User: A helical protein surface mixes greasy side chains with charged ones. How can a binder bury the first kind without stranding the second away from water? The target is an ArsR family transcriptional regulator from Leptospiraceae, possibly a single domain of it.

Target: MVELKKKEQILDRVFAALADHSRRQMLARLRKGSLSISELAEPFSMSFAGVAKHIEVLTEAQLIRKVRAPEDGRSFRLELQNQTLSEATEWITYHQEFWTNKLARLEAFIEEKENESKGIKNRKKN

Starting nanobody: QVQLQESGGGLVQPGGSLRLSCTASESSSNIFMMGWYRQISGKERELVARIYIILQVTDYSDSVKGRFTITRDNTKNTVYLQMNSLKRGDTAVYYCNAKQPTWDGTEEIWGQGTQVTVSS

Predicted starting complex, target first:
Amino acid sequence: MVELKKKEQILDRVFAALADHSRRQMLARLRKGSLSISELAEPFSMSFAGVAKHIEVLTEAQLIRKVRAPEDGRSFRLELQNQTLSEATEWITYHQEFWTNKLARLEAFIEEKENESKGIKNRKKN
Amino acid sequence: QVQLQESGGGLVQPGGSLRLSCTASESSSNIFMMGWYRQISGKERELVARIYIILQVTDYSDSVKGRFTITRDNTKNTVYLQMNSLKRGDTAVYYCNAKQPTWDGTEEIWGQGTQVTVSS
Repeated sequence: MVELKKKEQILDRVFAALADHSRRQMLARLRKGSLSISELAEPFSMSFAGVAKHIEVLTEAQLIRKVRAPEDGRSFRLELQNQTLSEATEWITYHQEFWTNKLARLEAFIEEKENESKGIKNRKKN
Repeated sequence: QVQLQESGGGLVQPGGSLRLSCTASESSSNIFMMGWYRQISGKERELVARIYIILQVTDYSDSVKGRFTITRDNTKNTVYLQMNSLKRGDTAVYYCNAKQPTWDGTEEIWGQGTQVTVSS
């Protein structure tokens, strides 16, 4: 019970974080490597405070992490992390495969009905 | 890099039982699915059983439902396939499979395979 509620809260947080176009673009940029906050913010026409708020949302969802820059102990770089990605991916995969199985069974059912109709029509003609 | 180590295959008579195990080499929290596929000689590899690790939901092919059971030991990052009431048609190479996400897609990891032979 408690473990299930924690997993549901994590999953909610991940999907809420992904439900924003700017945050998805920030994640796409981080796929190419770590970036500083100013590097990540560069293509967006929003304030630094606005970018920082998005970074907070992504960090709380555990989709990114802050890492101290080795050349400057006072700055941070942002990196993707996979800690909660597995939860969203599993949920999507499970439900996607559920529908794939239903569609395959529906296709088999439709094909069976077509063969029965063709067989009945052929026998009546003959 | 995650590697899968399988064990438990062998020769068994019809009606017998075997238990397969598969351990992931790293305790990666990113694996969300583990299970077994099999390749019967002359056929394509097919799903046998899988477990969605976080949801704790199992899925079985129709040909093994009621005879095979997949379980997981969370403490060892290991899944087991208990195979009961084995039939000659279950003779195949059984492969452990795991899936984990990357930001580029889903990575599939395969074991080396273990032979299960059901013969008198």

Advisor: The structures and outcomes here are all model predictions, so experiments might show something different. Numbering runs sequentially along each chain, without an antibody scheme. Each mutant is compared with the reference, the best design so far. Edited residues belong to the binder, and their contact partners to the target.

User: The starting nanobody has no reliable pose, so its contacts are unknown. What is the net effect of Phe32 to Met in CDR1, Tyr52 to Glu in CDR2 and Asp104 to Gly in CDR3?

Advisor: A net loss in predicted binding. The placement stays uncertain, leaving no contacts to explain it.

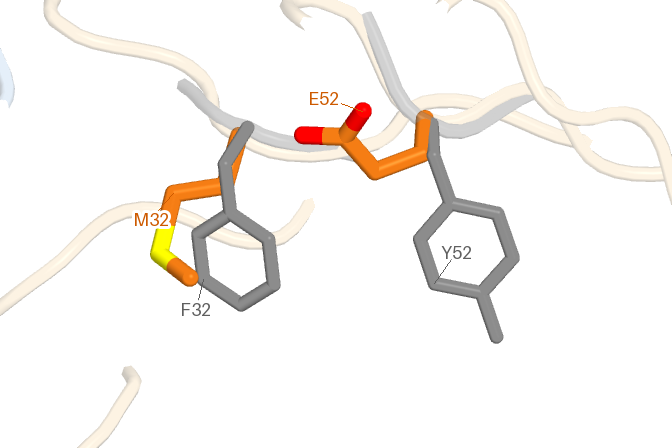
Phe32 to Met and Tyr52 to Glu, overlaid, with old side chains gray, new ones orange and target residues blue in close-ups, though none is near enough here. Throughout, dashed lines are the polar contacts of just the one model drawn; the text goes by what most predictions agree on, which may be fewer bonds.

User: Do Asn30 to Glu and Ile54 to Gln push affinity up or down?

Advisor: Down, by prediction. These polar replacements also yield no dependable pose.

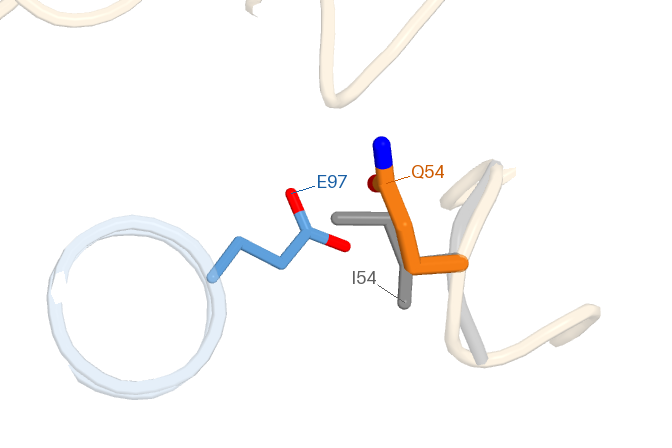
Ile54 to Gln, overlaid, near target Glu97.

User: True or false: Tyr52 to Val alone would outperform the reference.

Advisor: False, it is predicted to underperform. With the pose still unsettled, the cause is unclear.

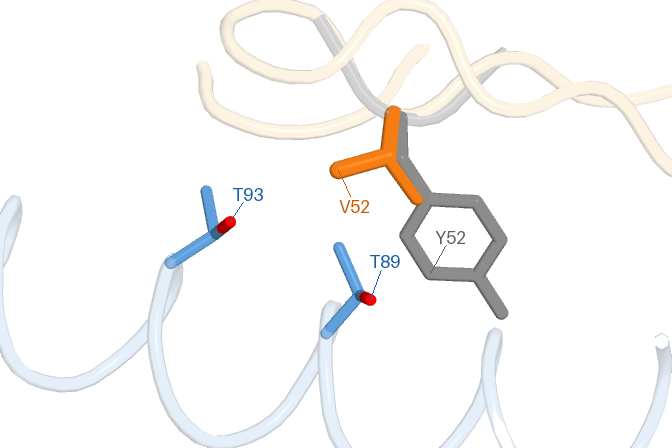
Tyr52 to Val, overlaid, near target Thr89 and Thr93.

User: How do Tyr52 to Trp, Ile54 to Phe and Val57 to Ile, all in CDR2, affect the bound state?

Advisor: The modelled bound state is stabilised, and this becomes the reference. A pose emerges with Trp52 against target Glu90, Thr93, Tyr94 and Glu97, and Ile57 against Tyr94. Phe54 meets Lys7, Leu11 and Glu87, and its backbone hydrogen-bonds to Lys7 and Glu90. The larger side chains probably bury more helical surface, including the carbon stems of charged residues, though the credit is shared.

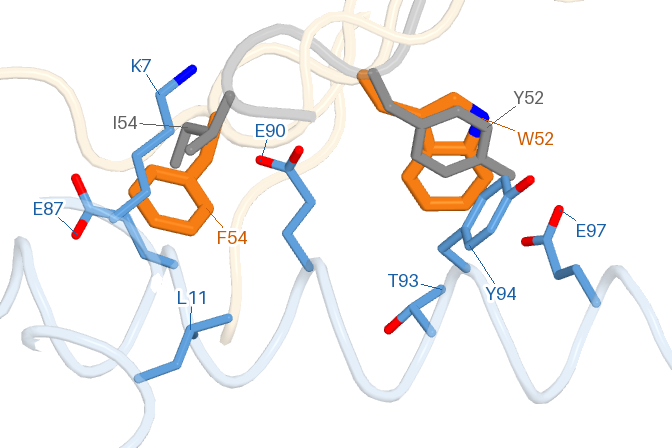
Ile54 to Phe and Tyr52 to Trp, with target Lys7, Leu11, Glu90 and Tyr94.

User: Is Phe54 to Val, replacing that ring beside target Lys7 and Leu11, a downgrade?

Advisor: Yes, a large predicted downgrade, with no trustworthy pose left. Valine is greasy too, but probably too short to fill the ring's place.

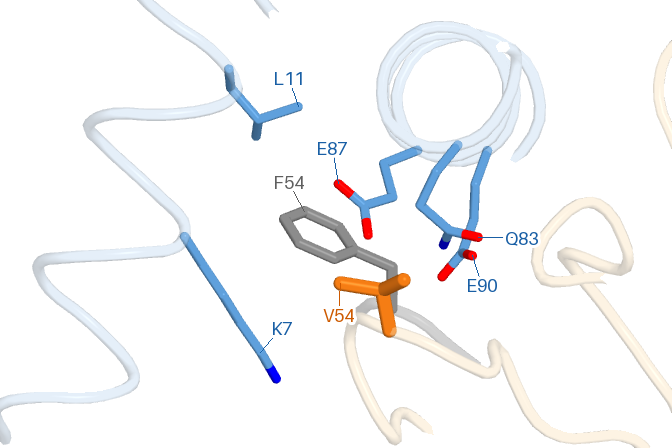
Phe54 to Val, overlaid on the earlier pose, near target Lys7, Leu11 and Glu87.

User: Ile53 hydrogen-bonds to target Glu90 through its backbone, while Thr58 has no lasting contact. What is the net effect of Ile53 to Phe with Thr58 to Ile?

Advisor: A net gain in predicted binding, so both are carried forward. Phe53 keeps the backbone bond, Ile58 still has no regular partner, and binder Trp103 now reaches target Ala28. The local contacts don't explain the gain.

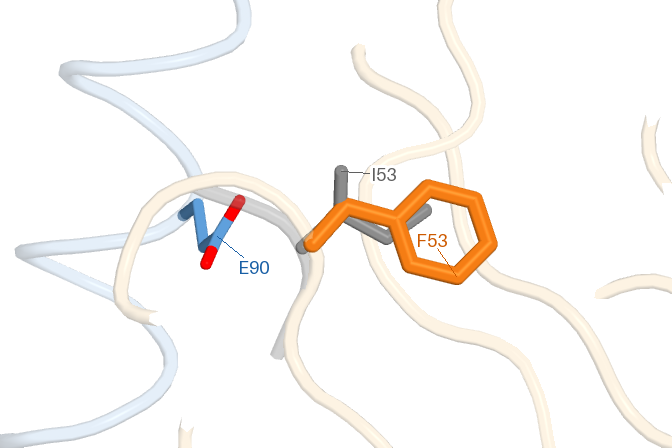
Ile53 to Phe, with target Glu90.

User: Asn30 rests on target Asn82 and makes a backbone hydrogen bond to Ser86. Does Asn30 to Ser move affinity up or down?

Advisor: Neither direction, the prediction suggests, so Asn30 stays. Serine keeps the backbone bond and gives up Asn82, a contact that seems to matter little.

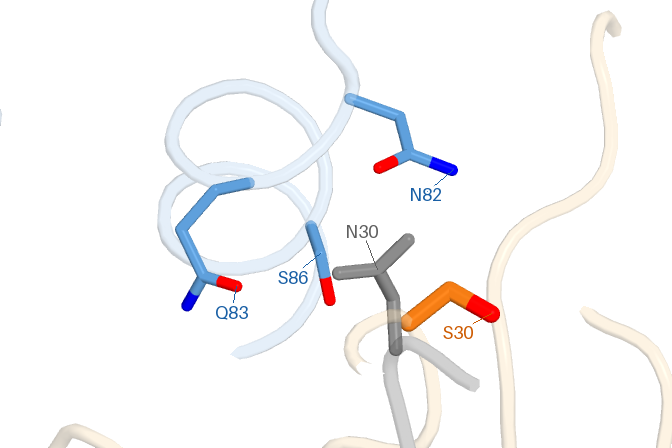
Asn30 to Ser, with target Asn82 and Ser86.

User: True or false: Asn30 to Tyr, Trp52 to His and Phe54 to Arg would beat the reference. These alter the contacts with target Asn82, Tyr94 and Leu11, respectively.

Advisor: False, it is predicted to do far worse, and the pose becomes unreliable. Trading large hydrophobic rings for polar groups is a plausible cause, but no edit is isolated.

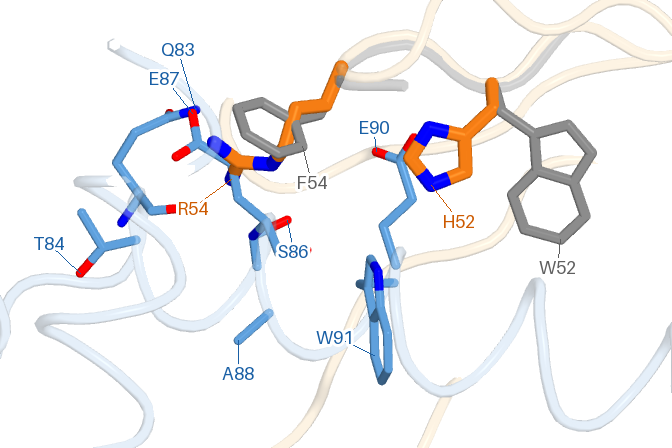
Phe54 to Arg and Trp52 to His, overlaid on the earlier pose, near target Glu87, Glu90 and Trp91.

User: Phe32 lies against target Thr89, Glu90 and Thr93, Phe54 against Lys7 and Leu11, and Gly105 grazes Thr89. How do Phe32 to Ser, Phe54 to Arg and Gly105 to Leu affect the bound state?

Advisor: It is strongly destabilised in the model, with no credible placement. Losing Phe54 may be enough, though the other edits could contribute.

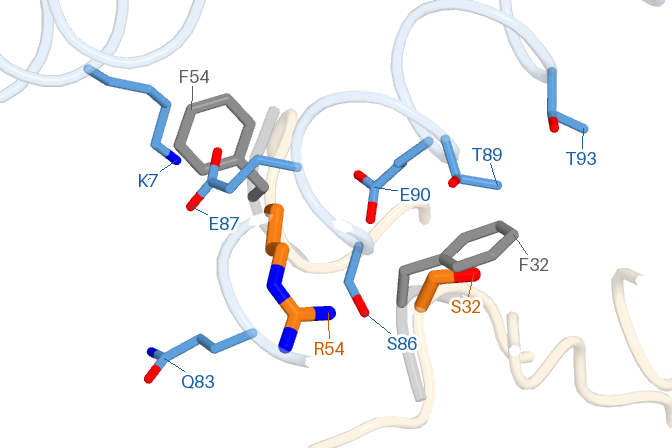
Phe54 to Arg and Phe32 to Ser, with target Lys7, Thr89, Glu90 and Thr93.

User: Leu55 sits against target Glu90, Trp91 and Tyr94, its backbone bonded to Glu90. Is Leu55 to His a downgrade?

Advisor: Yes, a predicted downgrade. Histidine keeps those contacts and adds a hydrogen bond to Glu90. However, binder Phe54 shifts from target Lys7 and Leu11 toward Ser86 and Glu90, and binder Gln56 loses its bond to Lys7. The new bond apparently cannot repay that disruption.

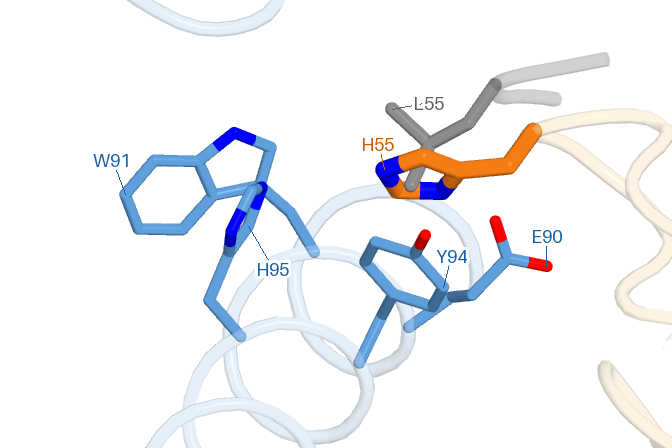
Leu55 to His, with target Glu90, Trp91 and Tyr94.

User: Pro101 in CDR3 touches target Ser86 and Thr89. What is the net effect of Pro101 to Ala?

Advisor: A net gain in computed binding, making this the reference. Alanine keeps the same partners, while binder Thr102 reaches target Asn82. Binder Trp103 leaves Ala28, settles against Leu80 and gains a backbone hydrogen bond to Arg31. Removing proline's constraint probably lets the loop fit better.

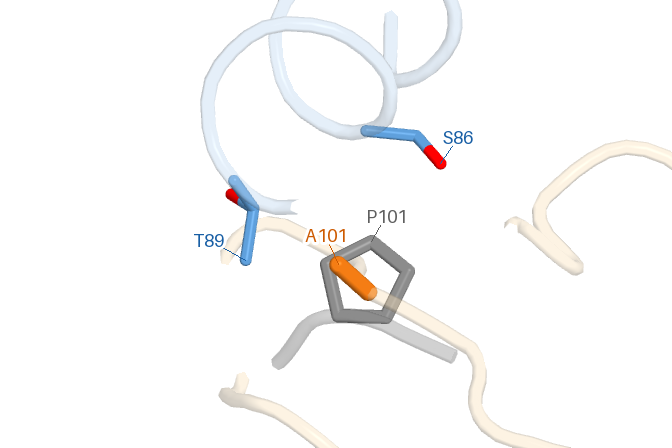
Pro101 to Ala, with target Ser86 and Thr89.

User: Ile31 brushes target Ser86, and Phe32 covers Thr89, Glu90 and Thr93. Do Ile31 to Leu and Phe32 to His raise or lower affinity?

Advisor: They lower predicted affinity sharply. Leu31 only skims Glu90. His32 bonds to the Ser86 backbone and keeps Thr89 and Glu90, but loses Thr93. A smaller, polar ring may cover this patch poorly, though Leu31 could share the blame.

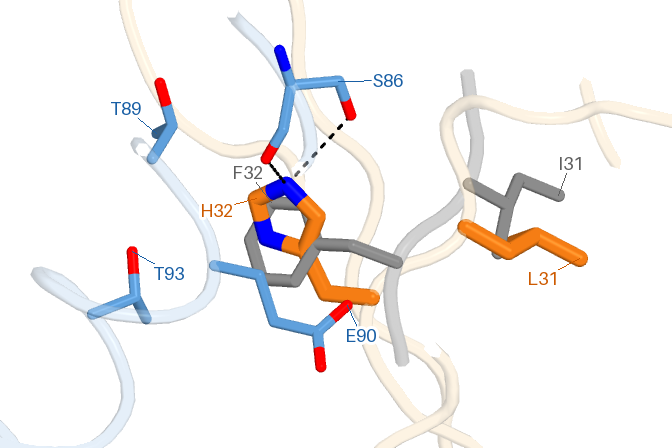
Phe32 to His and Ile31 to Leu, with target Ser86, Thr89, Glu90 and Thr93.

User: True or false: Asn30 to Ser would outperform this newer reference, where Asn30 still meets target Asn82 and Ser86.

Advisor: False, the two are predicted to roughly tie, and Asn30 stays. The backbone bond survives, and the Asn82 contact again seems dispensable. A salt bridge appears between binder Asp62 and target Arg105, without evident net benefit.

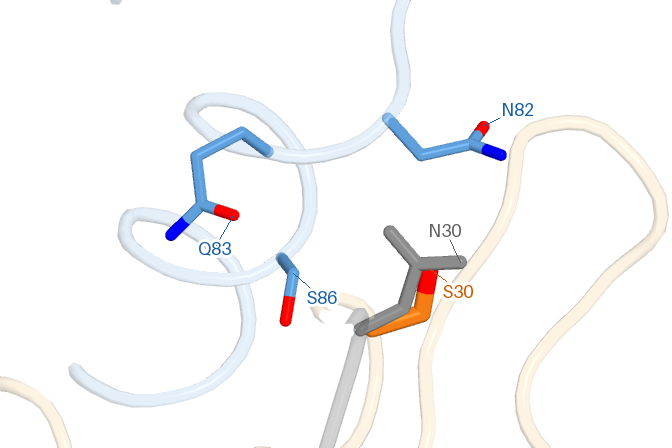
Asn30 to Ser, with target Asn82, Gln83 and Ser86.

User: Asp59 makes only glancing contact with target Tyr94. How does Asp59 to Ser affect the bound state?

Advisor: The computed bound state is greatly destabilised. Ser59 has no stable contact. In CDR3, Thr102 leaves target Asn82 and Trp103 loses hydrogen bonds to Arg31 and Gln81, although Asp104 gains a salt bridge to Arg31. That rearrangement may be the cost, but the contacts don't show how serine causes it.

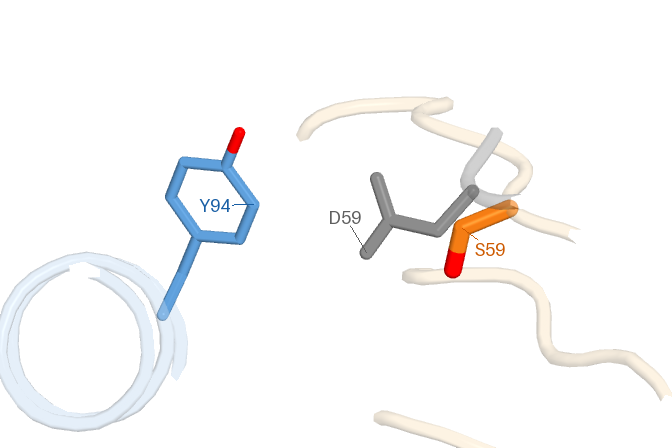
Asp59 to Ser, with target Tyr94.

User: Arg50 forms a salt bridge with target Glu97, and Leu55 sits on Glu90, Trp91 and Tyr94. Is Arg50 to Gly with Leu55 to Phe a downgrade?

Advisor: Yes, a severe one by prediction. The bridge disappears, and Phe55 gains Leu11 but loses Tyr94. Binder Thr102 leaves target Asn82, Trp103 changes its bonding to that residue, and Asp104 pairs with Arg31. Losing the charge partner for Glu97 could be costly, as could the bulkier ring.

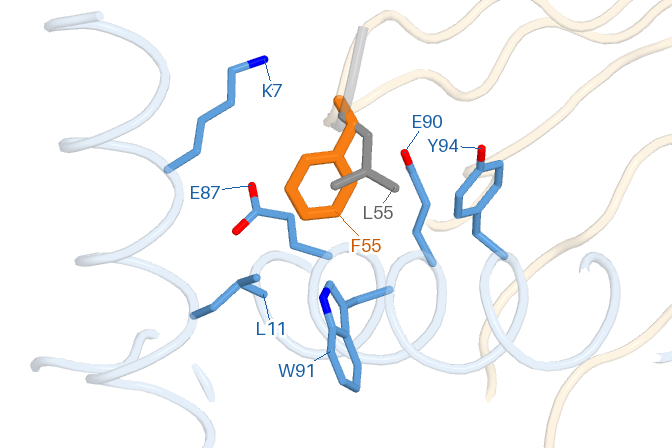
Leu55 to Phe, with target Leu11, Glu90, Trp91 and Tyr94.

User: Asp59 and Asp104 lightly touch target Tyr94 and Arg31, respectively. What is the net effect of Asp59 to Asn with Asp104 to Thr?

Advisor: Essentially no predicted effect, so the reference stands. Neither replacement holds a contact, and neither charge seems essential. Asparagine may preserve a shape at position 59 that serine cannot.

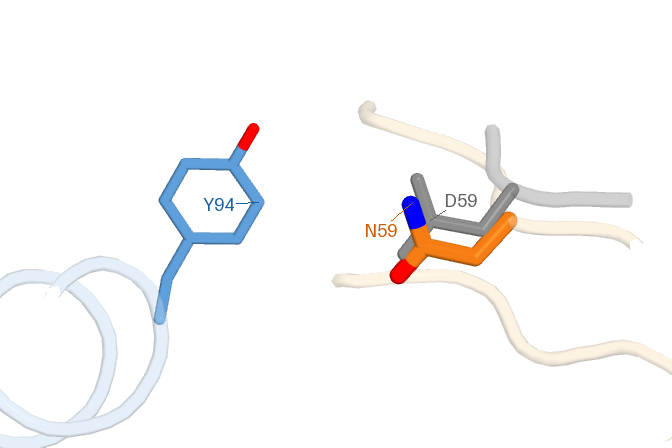
Asp59 to Asn, with target Tyr94.

User: Phe32 covers target Thr89, Glu90 and Thr93, Ile57 meets Tyr94, and Thr102 meets Asn82. Do Phe32 to Leu, Ile57 to Thr and Thr102 to Val push affinity up or down?

Advisor: Down, in the prediction. Leu32 trades Thr93 for Ser86, Thr57 hardly reaches Tyr94, and Val102 loses contact. Binder Asn30 loses its bond to target Ser86, and Trp103 regains Ala28 but loses bonds to Arg31 and Gln81. Several small losses probably add up.

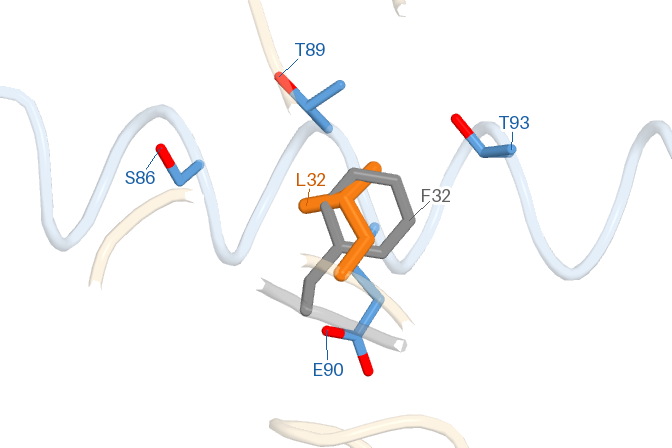
Phe32 to Leu, with target Ser86, Thr89, Glu90 and Thr93.

User: Trp52 lies on target Glu90, Thr93 and Tyr94, Phe54 on Lys7, Ile10, Leu11 and Glu87, and Thr102 on Asn82. True or false: Trp52 to Arg, Phe54 to Tyr and Thr102 to Gly would outperform the reference.

Advisor: False, it is predicted to fall far behind, without a convincing pose. Arginine may pack poorly despite the nearby glutamates, and tyrosine's hydroxyl may suit greasy neighbours badly, but the effects cannot be separated.

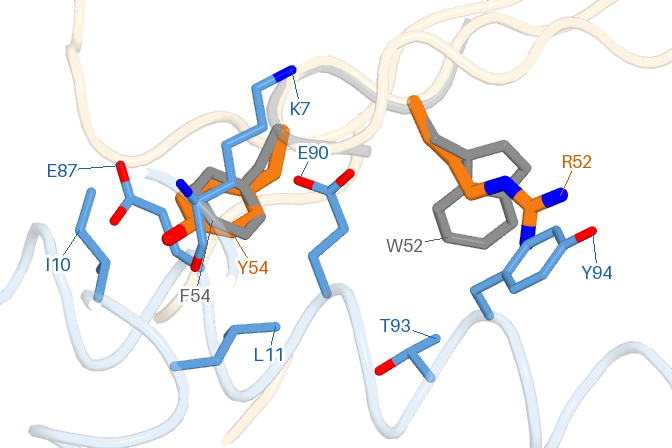
Phe54 to Tyr and Trp52 to Arg, overlaid on the earlier pose, near target Ile10, Leu11, Glu90 and Tyr94.

User: Which design is best overall, and what does this target want?

Advisor: The best carries Trp52, Phe53, Phe54, Ile57, Ile58 and Ala101. It is predicted to bind far better than the start, with a moderately confident interface.

Final design: QVQLQESGGGLVQPGGSLRLSCTASESSSNIFMMGWYRQISGKERELVARIWFFLQIIDYSDSVKGRFTITRDNTKNTVYLQMNSLKRGDTAVYYCNAKQATWDGTEEIWGQGTQVTVSS

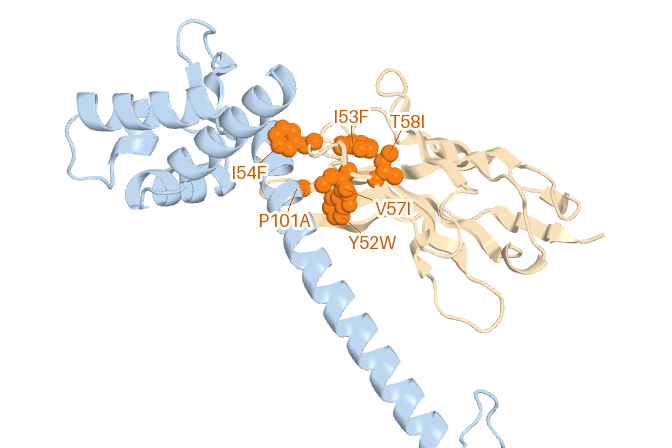
The whole final complex, with the target pale blue, the binder pale orange and side chains that differ from the start as orange spheres.

The predictions favor hydrophobic cover along the target helix running from Ser86 to Glu97, supplied by binder Phe32, Trp52, Leu55 and Ile57. The clearest preference is for binder Phe54, against target Lys7, Ile10, Leu11 and Glu87. Polar needs are met by the backbone of binder residues 53 to 55 bonding to target Glu90, Gln56 bonding to Lys7, and positively charged Arg50 and Lys99 pairing with Glu97.

In CDR3, they favor alanine over proline at 101, with Trp103 resting on target Leu27, Leu63, Leu80 and Leu85. Binder position 30 accepts asparagine or serine. They disfavor shrinking Phe54, histidine at 55, serine at 59, and combinations that replace the rings at 32 or 52. An added hydrogen bond or salt bridge is a poor trade when the surrounding contacts slip.